Nanobody variants against a putative Se/S carrier protein-like domain

The target was a putative Se/S carrier protein-like domain-containing protein from Eubacteriales, possibly represented here by a single domain. The site comprised the end of a helix, the following loop and neighboring strands.

Target sequence: MDCLAVYDSGNYTIKMCRHFEKKGYAFEVISLPCKIAHTGCSYCLKFPEEYKDMVVAESKAMNYPVRYLYRVVKGHLKNTYEKIPL

Starting nanobody (VHH): DVQLVESGGGLVQAGGSLRLSCAASGFNLRWFQMYWGRQAPGKGREWVSGIRSYEGNLYYADSVKGRFTISRDNAKNTLYLQMNNLKPEDTALYYCARPDLQVPDSYYWGQGTQVTVSS

In silico complex, binder last:
């Protein structure tokens, strides 16, 4: 399953995406889905759920802590988003 | 287990074309940087092309720019290298590669597919 990590700003999202790029990952920066857009950030990091602990830990270590974490639940017509406790 | 299996090599005349494939298993190649490298007889390994980011940040060696095109099909978990206007100096064993996330500057490699370009 895919996960979304939401940061305090789009700048943090881009910096973390580049951090993982330097490690050899190709994670994605996407627009924050309207259903979960309750922060000031318009972008989020999309990655496979199996890396969620790494993403949370390394984001914290770089002083850009993840604010919200969601699981993408694929739907028939639209995706839904399940909040994962931090 | 990470596996990379290259195919599509062969013997071709100069000016010809080939398409190489790299079937990946044990991981979803969508989430990783992917590269093609080659090794000519009597030479070291060199990078040929790569996909470095989700936005398609593409790399090409100067010697292949305009002639080679890297692409992927995420549904088939397969990386491609379209090689056009082949030259004798393109003769090499071609490998696809994925970074080893636990060892800096280390890669998983396939066994390679031979490309031979006759003049």
């Amino acid at each position: 399953m895919d996960c979304l990590a939401v940061y305090d700003s789009g700048n943090y999202t881009i910096k973390m995406c580049r951090h993982f790029e330097k490690k050899g990952y190709a994670f994605e920066v996407i627009s924050l889905p309207c259903k979960i857009a309750h922060t000031g950030c318009s972008y989020c990091l999309k990655f496979p759920e199996e890396y969620k602990d790494m993403v949370v830990a390394e984001s914290k270590a770089m002083n850009y802590p993840v604010r919200y974490l969601y699981r993408v639940v694929k739907g028939h017509l639209k995706n839904t988003y399940e909040k994962i406790p931090l | 287990d990470v596996q990379l299996v290259e195919s599509g090599g062969g013997l071709v005349q100069a000016g010809g074309s080939l398409r190489l494939s790299c079937a990946a298993s044990g991981f979803n190649l969508r989430w990783f940087q992917m590269y093609w490298g080659r090794q000519a007889p009597g030479k070291g390994r060199e990078w040929v092309s790569g996909i470095r980011s989700y936005e398609g940040n593409l790399y090409y060696a100067d010697s292949v720019k305009g002639r080679f095109t890297i692409s992927r099909d995420n549904a088939k978990n397969t990386l491609y290298l379209q090689m056009n206007n082949l030259k004798p100096e393109d003769t090499a064993l071609y490998y696809c590669a994925r970074p080893d996330l636990q060892v800096p500057d280390s890669y998983y490699w396939g066994q390679g597919t031979q490309v031979t370009v006759s003049s």

All structures and changes in binding were computed predictions, not laboratory measurements. Numbering ran sequentially along each chain, without an antibody scheme. Each candidate carried substitutions in the nanobody and was compared with the template, the best design up to that point.

1. R30->P replaced a CDR1 arginine that formed a salt bridge with target E28 and lay near the like-charged target K46. The calculation disfavored it and yielded no reliable binding pose. Loss of the charge pair was a likely cause, and proline may also have constrained the loop.

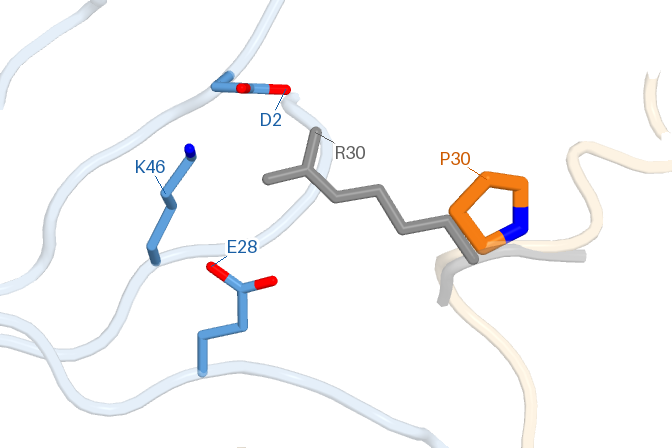
R30->P is shown with the old side chain in gray, the new one in orange, and target D2, E28 and K46 in blue. The close-ups each come from a single predicted structure, whose polar contacts are dashed; the text counts only contacts that most of the models share.

2. Y54->T shortened a CDR2 side chain that rested against target E28. Predicted binding was essentially unchanged, and the template was kept. Threonine still touched E28 and added a hydrogen bond to it, perhaps offsetting the loss of the ring.

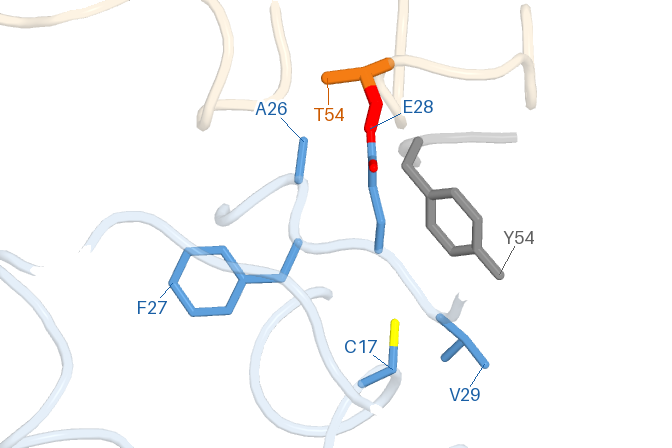
Y54->T is shown beside target A26, F27 and E28.

3. Q33->Y, Y54->A and N57->H were combined. In CDR1, Q33 had hydrogen-bonded to the backbone of target E21 and lain against target G24, with a main-chain hydrogen bond between them. Y54 had contacted target E28, and N57 had only grazed E21. This candidate was predicted to weaken binding and could not be placed with confidence. Tyrosine may have crowded the target loop, but no substitution was isolated.

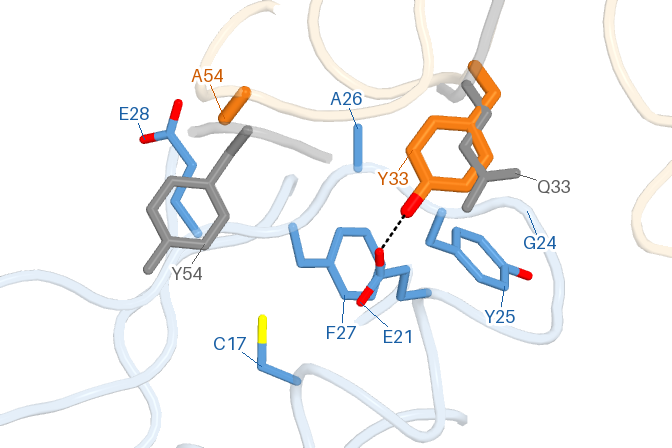
Q33->Y and Y54->A are shown with target E21, G24 and E28.

4. W31->I, F32->R and Y54->V replaced three aromatic residues. W31 had nestled among target D2, F27, E28, K46, F47 and P48 and shared a backbone hydrogen bond with target A26, while F32 had touched target Y25 and Y54 had touched E28. The set was disfavored by the calculation, and its pose was uncertain. Removing the broad tryptophan surface plausibly contributed, although the effects could not be separated.

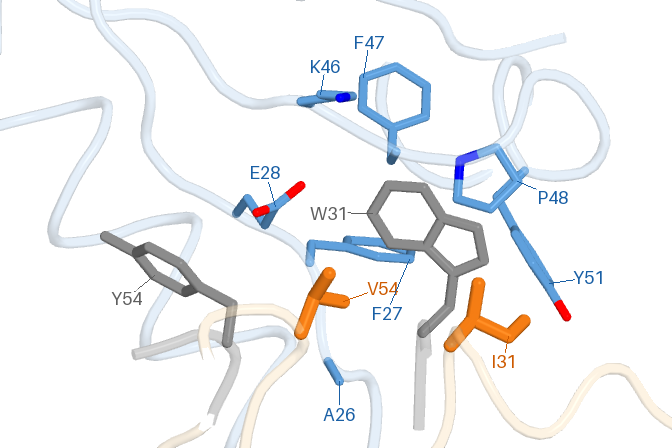
W31->I and Y54->V are shown with target F27, E28, K46, F47 and P48.

5. Y54->N put a small amide in place of the ring lying against target E28. The calculation showed no clear preference, so the template stood. Asparagine kept that contact and hydrogen-bonded to the backbone of target A26, again suggesting that a small polar residue could stand in for tyrosine.

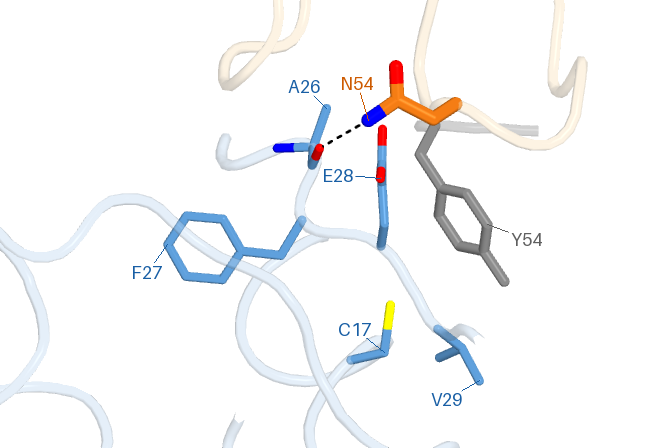
Y54->N is shown beside target A26, F27 and E28.

6. Q33->V replaced the glutamine that reached the backbone of target E21 and lay against target G24. It was predicted to strengthen binding and entered the template. Valine lost the E21 bond but kept both the packing and the backbone bond with G24. Binder R52 now leaned on E21, while binder Y54 left target E28. The gain may have come from this rearrangement, since valine's own contacts did not explain it.

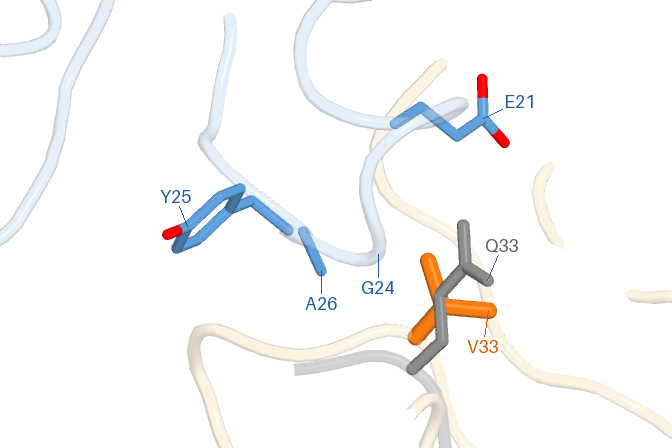
Q33->V is shown with target E21, G24, Y25 and A26.

7. R30->N removed a positive charge that, in this template, paired with both target D2 and E28 near target K46. The calculation strongly disfavored the substitution, and no dependable pose emerged. A short, neutral side chain presumably could not replace the two salt bridges.

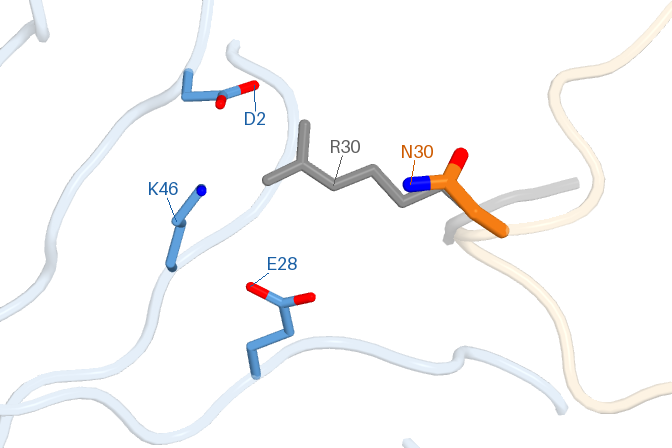
R30->N is shown near target D2, E28 and K46.

8. L101->V trimmed a CDR3 side chain that sat against target G24 and Y25. Predicted binding strengthened greatly, and this candidate became the template. Valine touched the same two residues, and binder S53 gained a hydrogen bond to target E21. The compact, branched side chain may have let the nanobody settle more snugly on the loop.

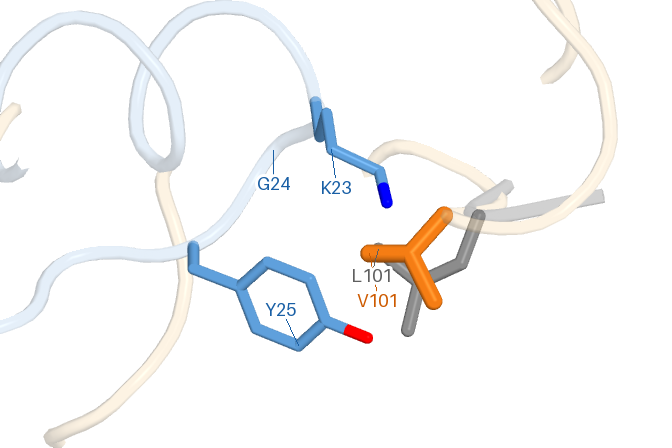
L101->V is shown against target K23, G24 and Y25.

9. V33->D, S53->T and V101->L were made together. V33 had engaged target G24, S53 had bonded to target E21 and touched target A26, and V101 had covered G24 and target Y25. Binding was predicted to weaken sharply, with no trustworthy pose. Leucine reversed the preceding gain, and aspartate may have added a penalty by bringing negative charge near E21.

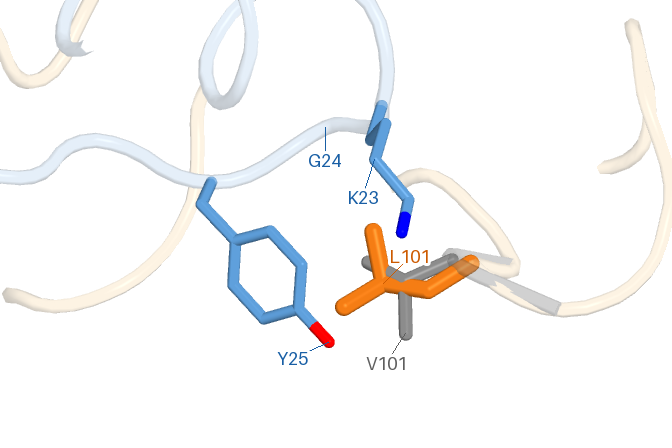
V101->L is shown by target K23, G24 and Y25, with the variant laid onto the earlier design's pose.

10. P99->V exchanged a CDR3 proline that contacted target G24. It was disfavored by the calculation. Valine touched G24 as well, so the contacts offered no explanation; proline's rigidity may have helped to shape CDR3.

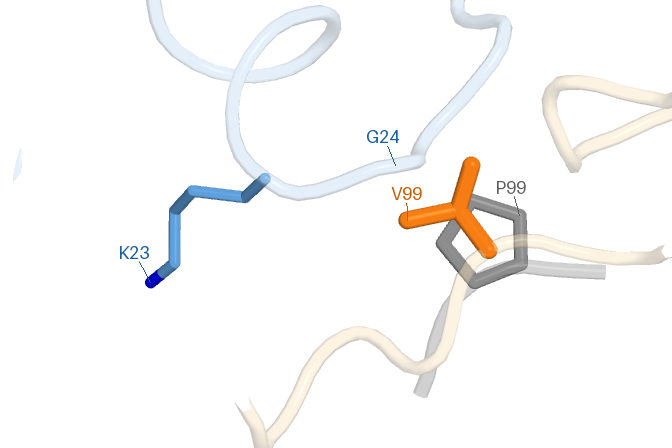
P99->V is shown beside target K23 and G24.

11. W31->Y, R52->I and V101->P altered all three CDRs. W31 had lain against target F27, E28, K46, F47 and P48, R52 had formed a salt bridge with target E21, and V101 had touched target G24 and Y25. The calculation heavily disfavored the combination. Y31 hydrogen-bonded to target D2 but lost K46 and F47, I52 made no lasting contact, and P101 traded G24 for target K23. Binder Y54 picked up F27, while binder S53 lost its E21 bond. Several of these losses probably added up.

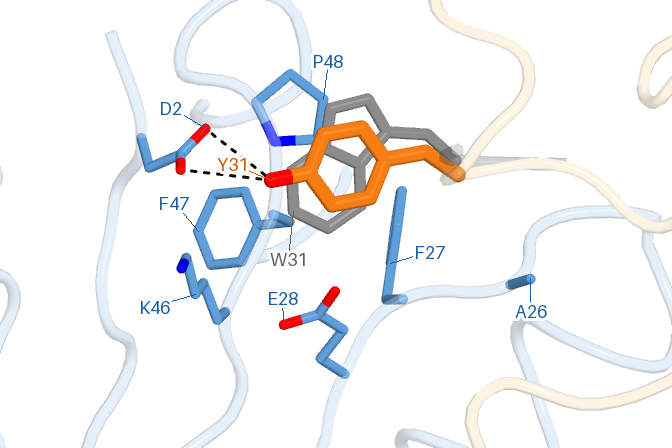
W31->Y is shown among target D2, F27, E28, K46, F47 and P48.

12. W31->F, S53->D and D100->A changed the tryptophan lying on the target strands, the serine bonded to target E21, and an aspartate that only brushed target K23. They were predicted to weaken binding greatly, and the pose was left unresolved. A smaller ring and repulsion between the new aspartate and E21 were both plausible causes.

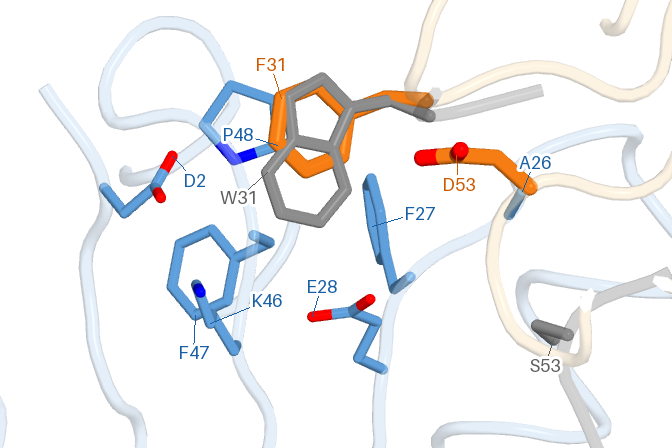
W31->F and S53->D are shown with target A26, F27, E28 and P48.

13. D105->G removed a CDR3 side chain with no persistent target contact. The substitution was neutral in the calculation and was not retained. Glycine made no stable contact either, consistent with a position outside the interface.

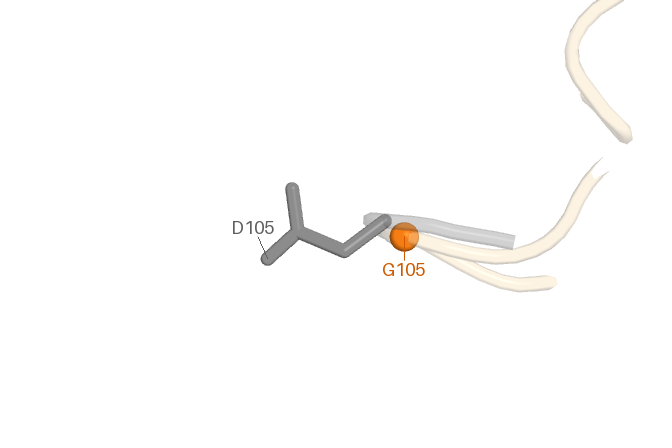
D105->G is shown with no target residue close enough to draw.

14. R30->N was tested again, now in a template whose arginine paired only with target E28, still near target K46. It was predicted to weaken binding. Asparagine merely skimmed target A26 and E28, and binder S53 lost its bond to target E21. As with the earlier replacements here, the missing salt bridge was the likely reason.

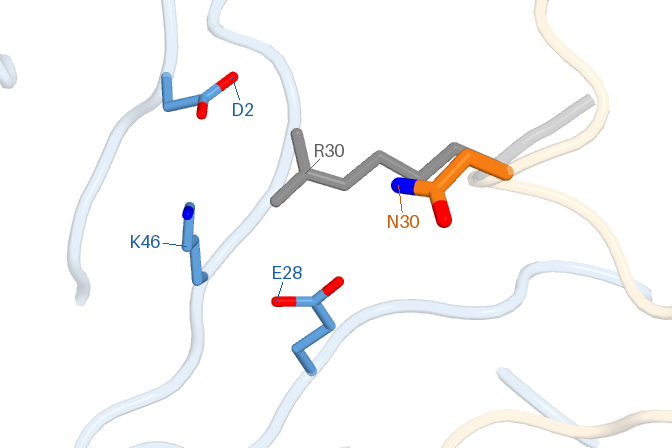
R30->N is shown with target D2, E28 and K46.

15. V33->Q, Y54->T and E55->R were introduced together. V33 had contacted target G24, Y54 had by now come to rest on target I14 and R18, and E55 had lacked a steady partner. The calculation favored this candidate, which became the template. Q33 regained its bond to the backbone of target E21. T54 lay against target A26 and E28 and hydrogen-bonded to the backbone of target F27. R55 formed a salt bridge with E21 despite the nearby positive R18, while binder R52 lost its packing on E21 and binder S53 its hydrogen bond. Because glutamine had earlier ranked below valine and threonine had been neutral, the charge reversal was a plausible contributor, but it was never tested alone.

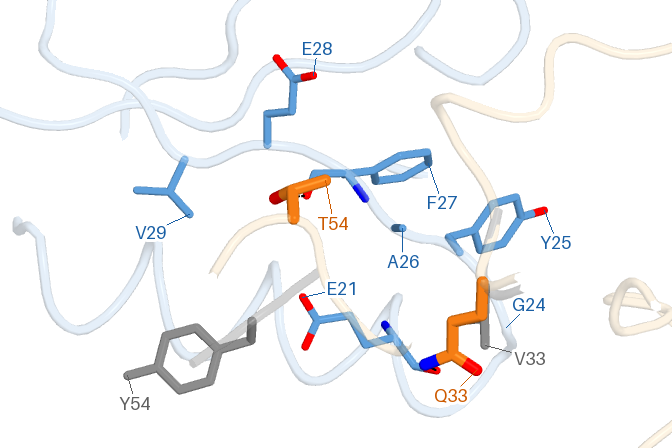
Y54->T and V33->Q are shown with target E21, G24, A26, F27 and E28, with the old binder laid onto the new pose.

16. W31->Y, Q33->V and V101->P replaced, respectively, the residues contacting the target strands, target E21 and G24, and target G24 and Y25. A large weakening of binding was predicted. Y31 hydrogen-bonded to target D2 and kept the backbone bond to target A26, but packed only against target P48. V33 lost the E21 bond, and P101 shifted from G24 to target K23. Binder R30 lost its bridge to target E28, and binder T54 its hold on A26 and target F27. The substitutions shared with candidate 11 were the likeliest causes, though neither was isolated.

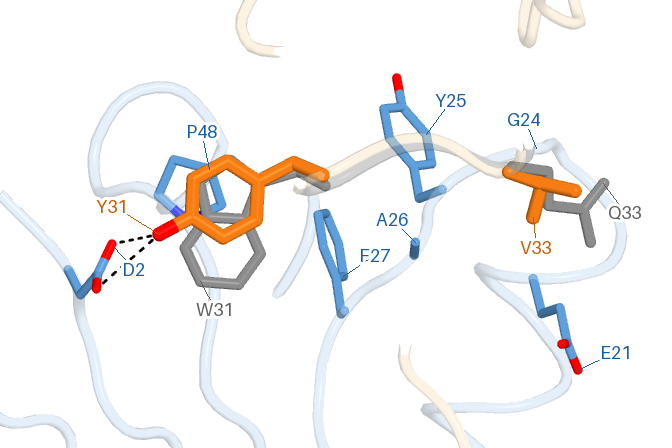
W31->Y and Q33->V are shown with target D2, E21, G24, A26 and P48.

17. V101->K placed a long, charged side chain where valine had met target G24 and Y25. It was strongly disfavored by the calculation. Lysine kept Y25 and hydrogen-bonded to target Y51 but lost G24, suggesting that a close nonpolar fit mattered more than an added polar bond.

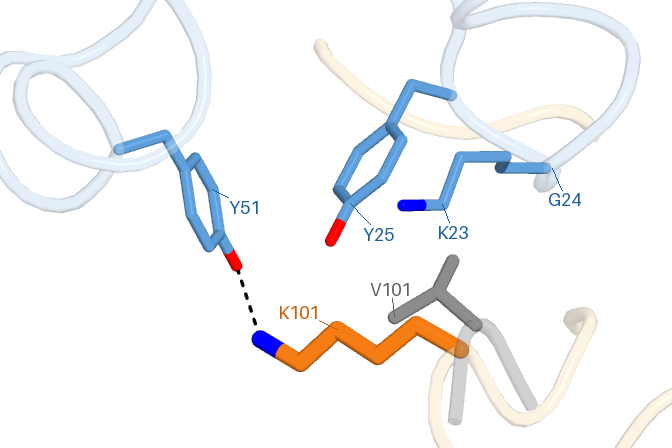
V101->K is shown with target K23, G24, Y25 and Y51.

Candidate 15 was the best overall and was predicted to bind far more strongly than the start, with a confidently modelled interface. It carried Y54->T, E55->R and L101->V, position 33 having returned to glutamine.

Final sequence: DVQLVESGGGLVQAGGSLRLSCAASGFNLRWFQMYWGRQAPGKGREWVSGIRSTRGNLYYADSVKGRFTISRDNAKNTLYLQMNNLKPEDTALYYCARPDVQVPDSYYWGQGTQVTVSS

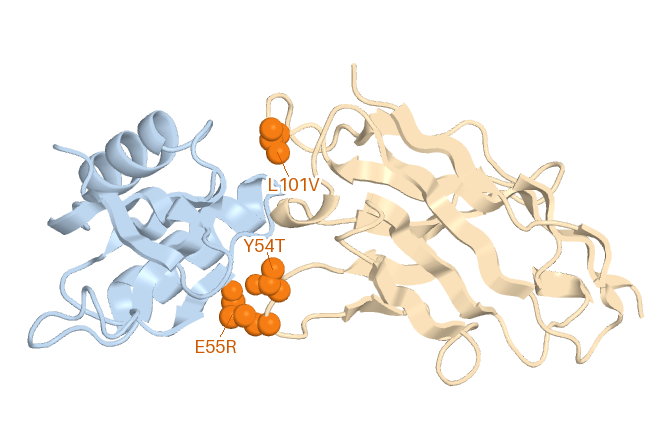
The final complex is shown with the target in pale blue, the binder in pale orange, and side chains differing from the start as orange spheres.

Overall, the predictions favored a binder that fitted closely around the target's G24–A26 loop and offered positive charges to the flanking acidic residues. In CDR1, this meant R30 paired with target E28 and D2, the broad ring of W31 on the strands, and F32 against target Y25. Position 33 accommodated valine or glutamine, with valine preferred in the only direct comparison. In CDR2, position 54 tolerated small polar residues, and arginine at 55, facing target E21, belonged to the best combination. In CDR3, the predictions favored proline at 99 and a compact, nonpolar valine at 101. They argued against removing the charge at 30 or lengthening the side chain at 101 and, on the evidence of combined substitutions only, against smaller residues at 31, aspartate at 33 or 53, and proline at 101.